Client: The target is a putative membrane protein from Solirubrobacter, possibly just one domain of it: MNTLTVWRFPRPDGAEAAIAPLARTVGGIDDAALVAWPPDRQTPTTRELGTLNGPGRLWHGFWGMFLGLIFLTPLAGPSFGAAAGAVAGSLADFGVADDFVKRVRESVTPGTSALFVLSGRAAAVHVAEGLHGLAVEALRSELSPEQERHLRDALADR

The starting design is an 89-residue minibinder: LSPHEAKEHKRQIKQSFKDLDETIKLAKKAIKETKSKKYKQRFKNILNAAKITKEALKKNLDHPQFVKDVYKVAAFILKLLKYLIRKSQ

In silico complex, binder last:
């Protein structure tokens, strides 16, 4: 669980269509999420995918929260954008740098879709092979051992 | 909106304010109690985000998609705050 990759599809239904083929051919995905952005919507829809074949390794609701921070800002105005950016700085413990949010917003736009995949490096290569010609790797973030531990500990809410 | 969608819309508004108010309460307490400068600043950032989100929600109650997005963000901010409080101890 040391690589977070973002795969952008040129169609709003592209990422959904890729799920079943990837689930059949790629093992070692630790967690994943779908983003789909119909061109007439001001924000995308999001859905947690787990490992594609079962429950994911991240705490329930992580993707909804994470993606909400990324994609809510354009609707709420500049004051919310600054506040969301400051909160996103607290996500550095999880491997989310300040510019990651900006780069995702620039890549995942109305009319597109995306898969967010948390995995090891070998699985990320297999995802790349499975998505060749269908999607572009928009971003990649390599997690330190400390950042991996923080992602695992995110479920420890008492 | 359909009757089901209108009911869900009202529920999301109510829950969003509940989560934001809880976040504000917990963040103020955490700011007062923490000895860590690093975590104190993180709690202040979350407090400010919750206040701004609450103001934005009040101004946009009649926008169902905006409310859906705030509902998710409000839940996240509260969970993140609780996680950071635990890590700061």
């Amino acid at each position: 669980m040391n690589t977070l990759t973002v795969w952008r599809f040129p169609r709003p239904d592209g990422a959904e269509a890729a799920i079943a083929p990837l689930a059949r051919t790629v093992g070692g995905i630790d967690d994943a999420a779908l983003v789909a952005w119909p061109p007439d919507r001001q924000t995308p829809t999001t859905r947690e995918l787990g490992t594609l074949n079962g429950p994911g390794r991240l705490w329930h609701g992580f993707w909804g929260m994470f993606l909400g921070l990324i994609f809510l800002t354009p609707l709420a105005g500049p004051s919310f954008g600054a506040a969301a950016g400051a909160v996103a700085g607290s996500l550095a413990d999880f491997g989310v740098a300040d510019d990651f949010v900006k780069r995702v917003r620039e890549s995942v736009t109305p009319g597109t879709s995306a898969l967010f995949v948390l995995s090891g490096r070998a699985a990320a290569v297999h995802v790349a092979e499975g998505l060749h010609g269908l999607a572009v790797e928009a971003l990649r973030s390599e997690l330190s051992p400390e950042q991996e531990r923080h992602l695992r500990d995110a479920l420890a809410d008492r | 909106l359909s009757p089901h969608e209108a009911k869900e819309h009202k529920r999301q508004i109510k829950q969003s304010f509940k989560d934001l108010d809880e976040t504000i309460k917990l963040a103020k307490k955490a700011i007062k109690e923490t000895k860590s400068k690093k975590y104190k600043q993180r709690f202040k950032n979350i407090l400010n985000a919750a206040k701004i989100t609450k103001e934005a929600l009040k101004k946009n109650l009649d926008h169902p998609q905006f409310v859906k997005d705030v509902y998710k963000v409000a839940a996240f901010i509260l969970k993140l705050l609780k996680y950071l409080i635990r890590k700061s101890q």

How does it sit on the target?

Consultant: It is helical, but has no reliable placement, so its contacts cannot be assigned. Every structure and every change in binding here is a prediction, not a measurement.

Client: Take that as the working design. How would you characterise F76E/L80D?

Consultant: The binder's Phe76 and Leu80 lie in helix 3, with no known partners. Predicted binding suffers, and the placement stays uncertain. Trading two hydrophobic side chains for acids may remove useful nonpolar surface, though neither mutation can be blamed alone.

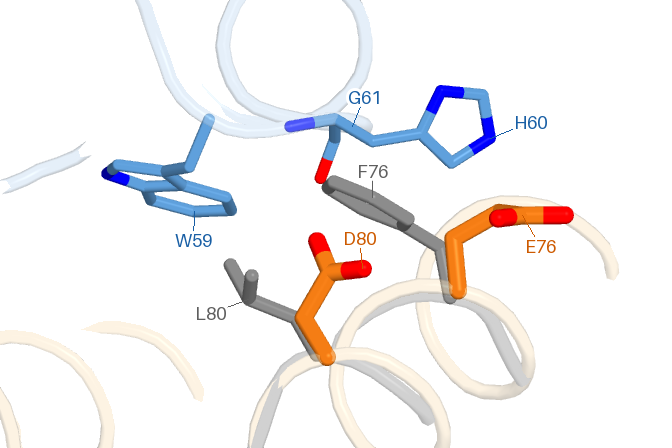
F76E/L80D near target Trp59, His60 and Gly61, with the old binder overlaid on the new pose, old side chains gray, new ones orange and target residues blue. Only one of the repeated predictions is pictured each time, with dashes for its possible hydrogen bonds; only those that persist from model to model count as bonds in the text.

Client: Is V73E/R86F favourable or unfavourable?

Consultant: Val73 and Arg86 are also in the binder's helix 3, their contacts unknown. The pair is predicted to be unfavourable and is dropped. A charge replacing valine could be costly, but no dependable structure supports that explanation.

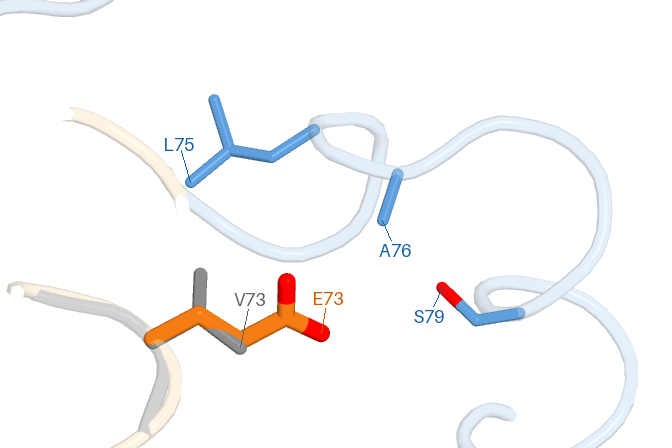
V73E near target Leu75, Ala76 and Ser79, with the old binder overlaid on the new pose.

Client: Is binding diminished in the K87T mutant?

Consultant: Lys87 lies near the binder's C-terminus, without an assignable partner. No, predicted binding is about the same. Threonine leaves the placement unresolved, and lysine stays.

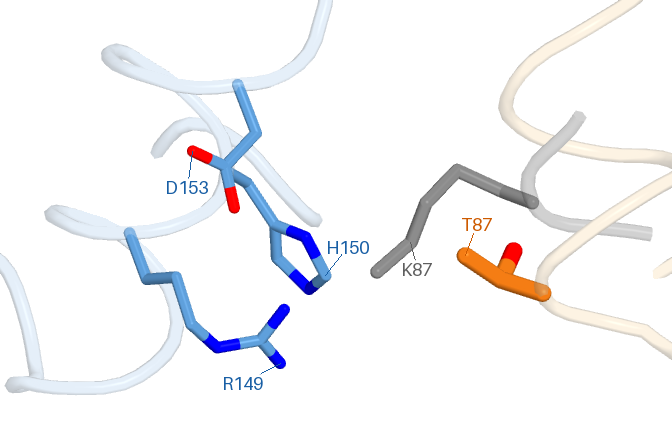
K87T with target Arg149, His150 and Asp153.

Client: Where does F76L/K79I land relative to the working design?

Consultant: Neither Phe76 nor Lys79 of the binder has defined contacts. The mutant is predicted to land below it. It too lacks a trustworthy pose, so the cause is unclear, and neither mutation is kept.

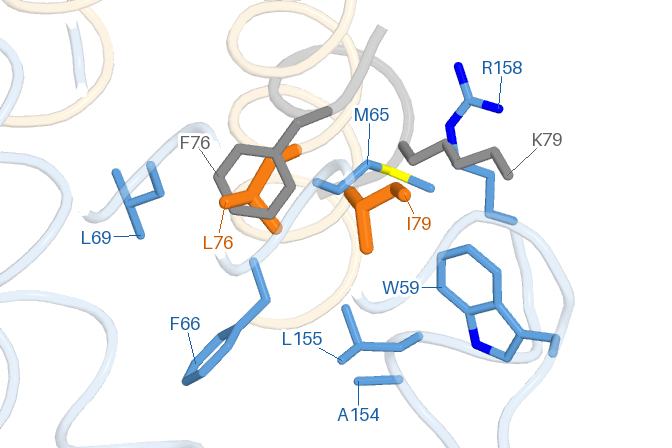
F76L/K79I with target Trp59, Met65, Phe66, Leu69 and Leu155.

Client: What's the likely effect of R86K?

Consultant: What the binder's Arg86 touches is undetermined. Likely no real change in binding. The pose remains uncertain, though a neutral result is reasonable when one long, positive side chain replaces another. Arginine stays.

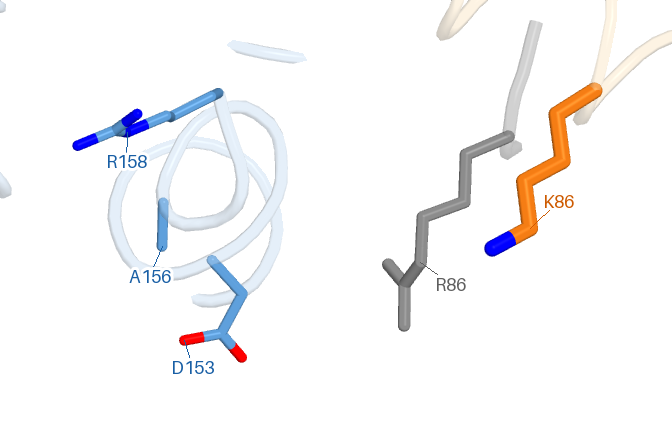
R86K with target Asp153, Ala156 and Arg158.

Client: What happens to affinity with V73F?

Consultant: The binder's Val73 has no established partners. Predicted affinity rises sharply, and this becomes the working design. There is now a credible pose, with Phe73 against target Met65, Gly68, Leu69, Leu72 and Phe80. Glycine has no side chain and can leave a hollow in a helix surface. The ring probably fills that hydrophobic hollow, which valine is too short to do.

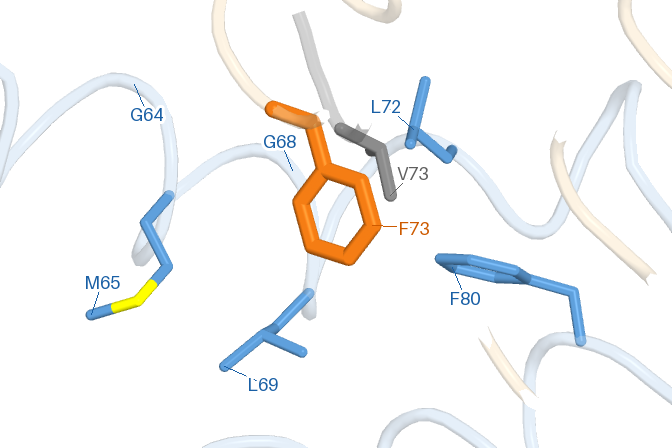
V73F with target Gly64, Met65, Gly68, Leu69, Leu72 and Phe80.

Client: How would you describe the effect of K79R?

Consultant: In this pose the binder's Lys79 only grazes target His60 and Leu155. Modelled binding suffers, so lysine stays. Arginine hydrogen-bonds to the target's Leu155 backbone and rests against its Asp157. Those contacts don't explain the loss; an added hydrogen bond is no guarantee of a better design.

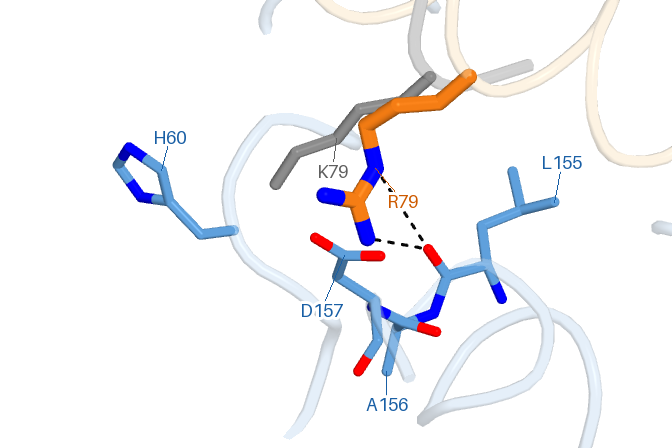
K79R with target His60, Leu155, Ala156 and Asp157.

Client: Would F76A count as favourable or unfavourable?

Consultant: The binder's Phe76 lies against target Trp59 and Met65. The prediction is strongly favourable, and F76A joins the working design. Alanine keeps both partners and adds target Gly61. Binder Lys72 loses touch with target Gly64, but on helix 2, Arg42 gains a salt bridge to target Asp93 and Asn45 a hydrogen bond to target Ser90. A methyl group may let the binder settle where the ring props it away.

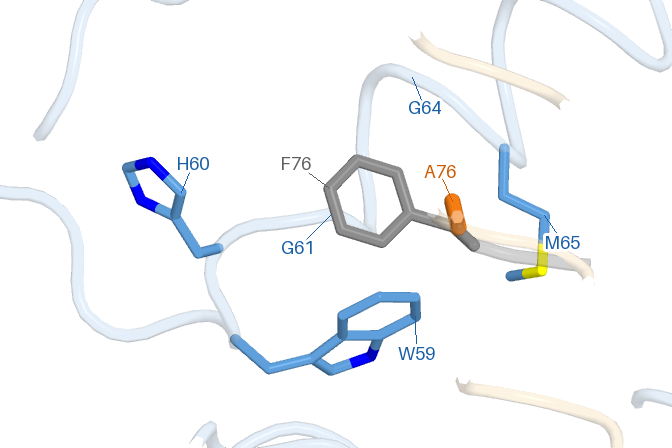
F76A with target Trp59, His60, Gly61, Gly64 and Met65.

Client: Does F73L diminish binding?

Consultant: The binder's Phe73 sits among target Met65, Gly68, Leu69, Leu72 and Phe80. Yes, predicted binding is greatly diminished. Leucine no longer reaches Gly68 or Leu72, and binder Asn45 loses its bond to target Ser90. Hydrophobicity alone seems insufficient without the ring's length and breadth, so phenylalanine stays.

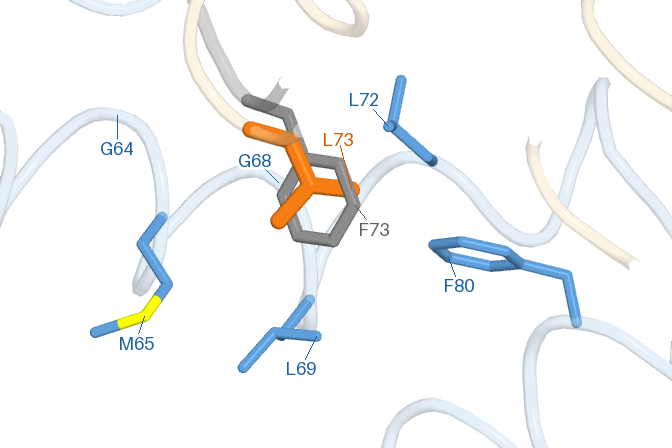
F73L with target Met65, Gly68, Leu69, Leu72 and Phe80.

Client: Where does H63W stand against the working design?

Consultant: His63, in the binder loop before helix 3, touches target Leu75. The mutant is predicted to fall far below it. Tryptophan meets target Gln42 instead, binder Phe66 leaves target Ala76, and binder Asn45 loses its hydrogen bond. The larger ring may not fit the histidine's place, disturbing how the neighbouring helices sit.

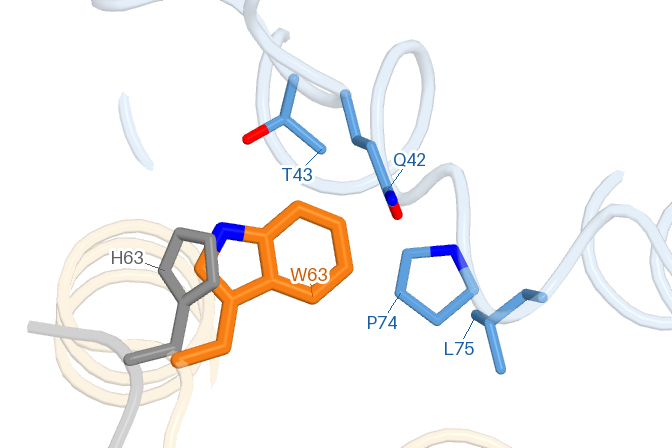
H63W with target Gln42, Thr43, Pro74 and Leu75.

Client: What is A49Y likely to do?

Consultant: Ala49, in the binder's helix 2, just brushes target Phe80, Ala83 and Val87. Likely a large loss in binding, so it is not kept. Tyrosine contacts target Val87 and hydrogen-bonds to target Thr73, but the pose shifts. Binder Ile52 comes off target Ser79 and Phe80, and binder Asn45 again loses its bond. The side chain is probably too large for the space.

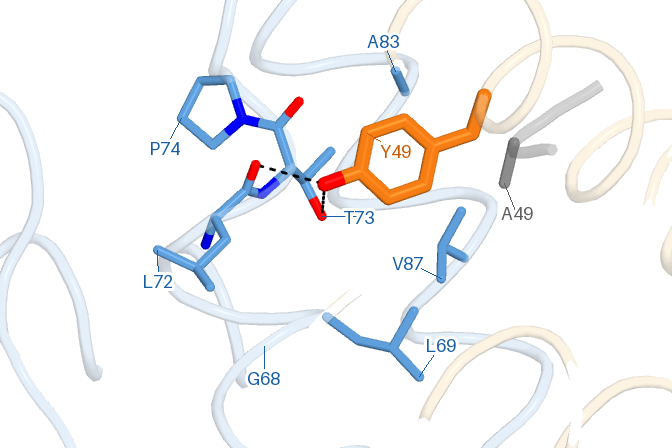
A49Y with target Leu69, Leu72, Thr73, Ala83 and Val87.

Client: How does affinity respond to L80H?

Consultant: The binder's Leu80 nestles against target Met65, Leu91 and Phe94. Computed affinity falls steeply, and leucine stays. Histidine retains Met65 and Phe94 but loses Leu91. Binder Lys72 gains a hydrogen bond to the target's Thr46 backbone and binder Ala76 meets target Gly64, while binder Asn45 loses its bond. A polar ring probably suits this oily patch poorly.

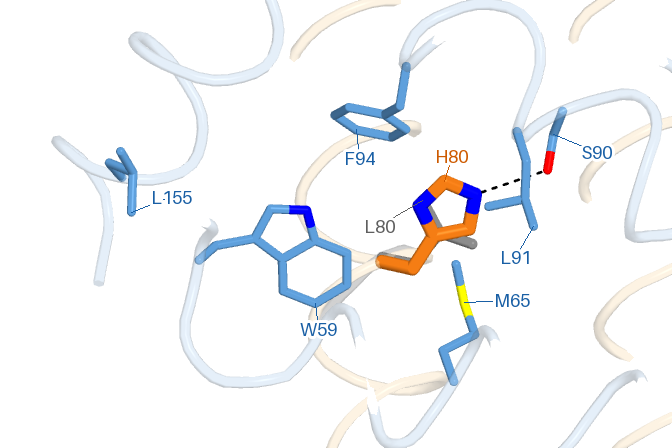
L80H with target Trp59, Met65, Ser90, Leu91 and Phe94.

Client: Characterise the effect of F73H.

Consultant: Again, the binder's Phe73 spans target Met65, Gly68, Leu69, Leu72 and Phe80. Predicted binding suffers, so the working design stands. Histidine keeps all but Phe80 and hydrogen-bonds to the backbone of target Gly64 and Met65. The loss is milder than with leucine, suggesting that a flat ring matters here and that a larger, nonpolar one fits better.

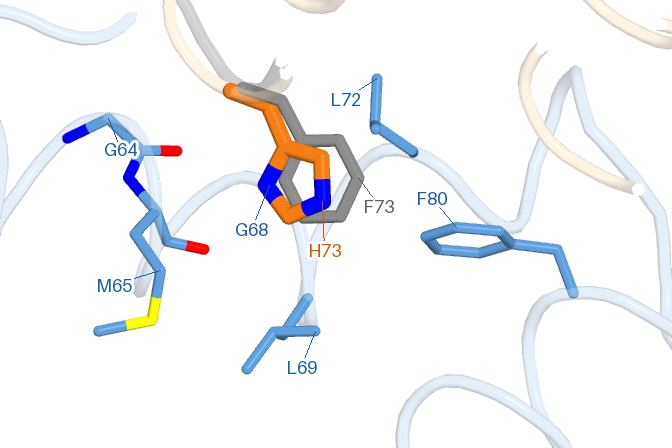
F73H with target Gly64, Met65, Gly68, Leu69, Leu72 and Phe80.

Client: Is I77Y favourable or unfavourable?

Consultant: Ile77, in the binder's helix 3, makes only glancing contact with target Met65 and Val87. Neither; the prediction looks neutral, and it is not adopted. Tyrosine leans on Val87, and binder Ala49 closes on target Ala83. Tolerance of so large a replacement suggests there is room around this position.

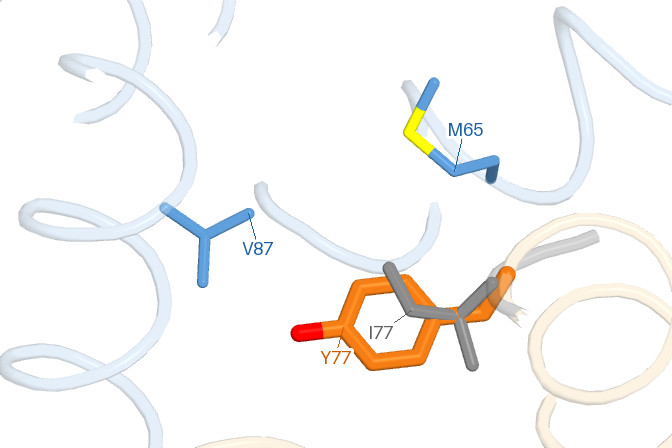
I77Y with target Met65 and Val87.

Client: Is binding any weaker with I46L?

Consultant: Ile46, in the binder's helix 2, scarcely reaches target Val87. No, it is expected to be essentially unchanged. Leucine meets Val87 more fully, but the two similar side chains seem interchangeable here. Isoleucine stays.

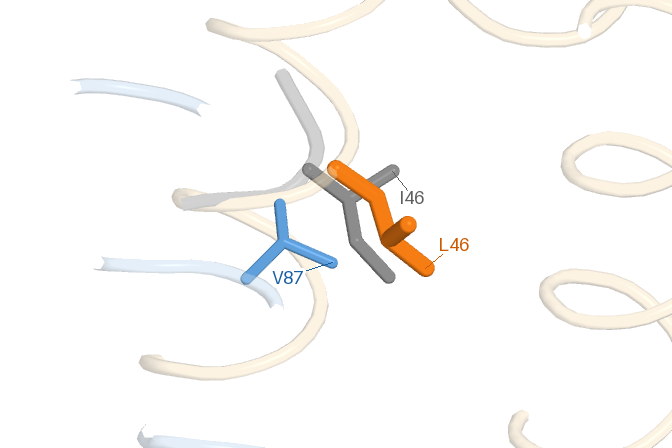
I46L with target Val87.

Client: Where does A49L/I77L land relative to the working design?

Consultant: The binder's Ala49 lightly touches target Phe80, Ala83 and Val87, and its Ile77 skims target Met65 and Val87. The mutant is predicted to land above it, and both mutations are carried forward. Leu49 fits against target Phe80, Ala83, Ala84 and Val87, while Leu77 has no persistent target contact. Leucine at 49 plausibly fills space that alanine leaves empty and tyrosine overfills, but neither mutation appears alone, so the credit belongs to the pair.

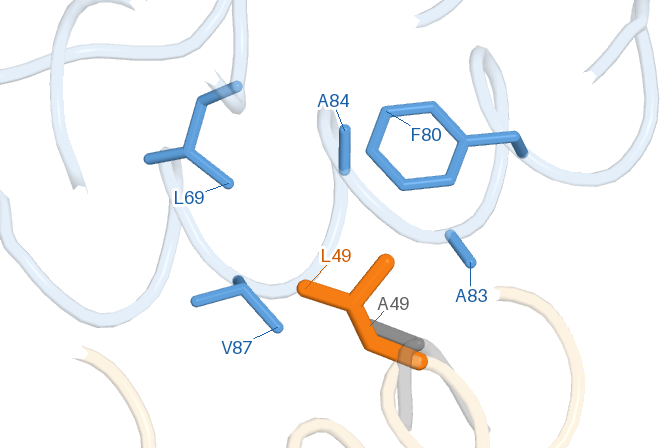
A49L with target Leu69, Phe80, Ala83, Ala84 and Val87.

Client: Which design is best overall?

Consultant: The one carrying A49L/V73F/F76A/I77L, which has a confidently modelled interface and predicted binding far better than the start: LSPHEAKEHKRQIKQSFKDLDETIKLAKKAIKETKSKKYKQRFKNILNLAKITKEALKKNLDHPQFVKDVYKFAAALLKLLKYLIRKSQ

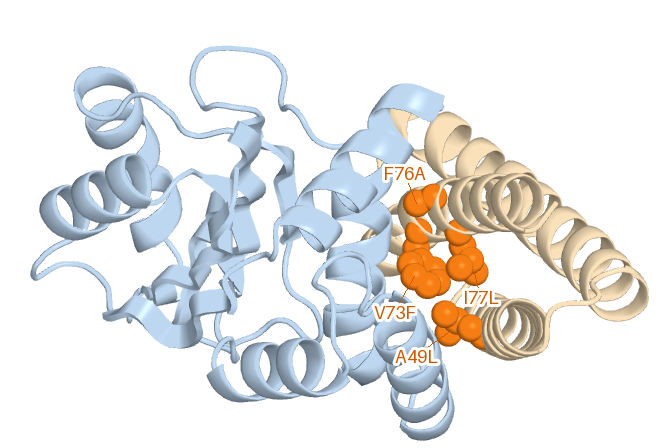
The whole final complex, with the target pale blue, the binder pale orange and side chains that differ from the start as orange spheres.

Client: So what does this target want from a binder?

Consultant: The predictions favour hydrophobic side chains sized to its largely nonpolar helices. On binder helix 3, that means phenylalanine at 73 over target Gly68, a small alanine at 76 beside target Trp59 and Gly61, and leucine at 80 against target Met65 and Leu91. On helix 2, they favour leucine at 49 between target Phe80 and Val87, at least alongside Leu77. Binder Ile52, Ala56, His63, Phe66 and Val70 extend the contact across the target's surface from Leu72 to Phe80.

Polar contacts border this core in the model: binder Arg42 with target Asp93, binder Asn45 with target Ser90, and binder Lys87 with target Asp153. The Asn45 bond vanishes in every large predicted loss, so it may signal good seating, though no mutant isolates its contribution.

Binder positions 46 and 77 appear tolerant of the replacements tried. The predictions argue against leucine or histidine at 73, histidine at 80, arginine at 79, and bulky aromatics at 49, 63 or 76. Added bulk seems to help only where the target leaves room for it.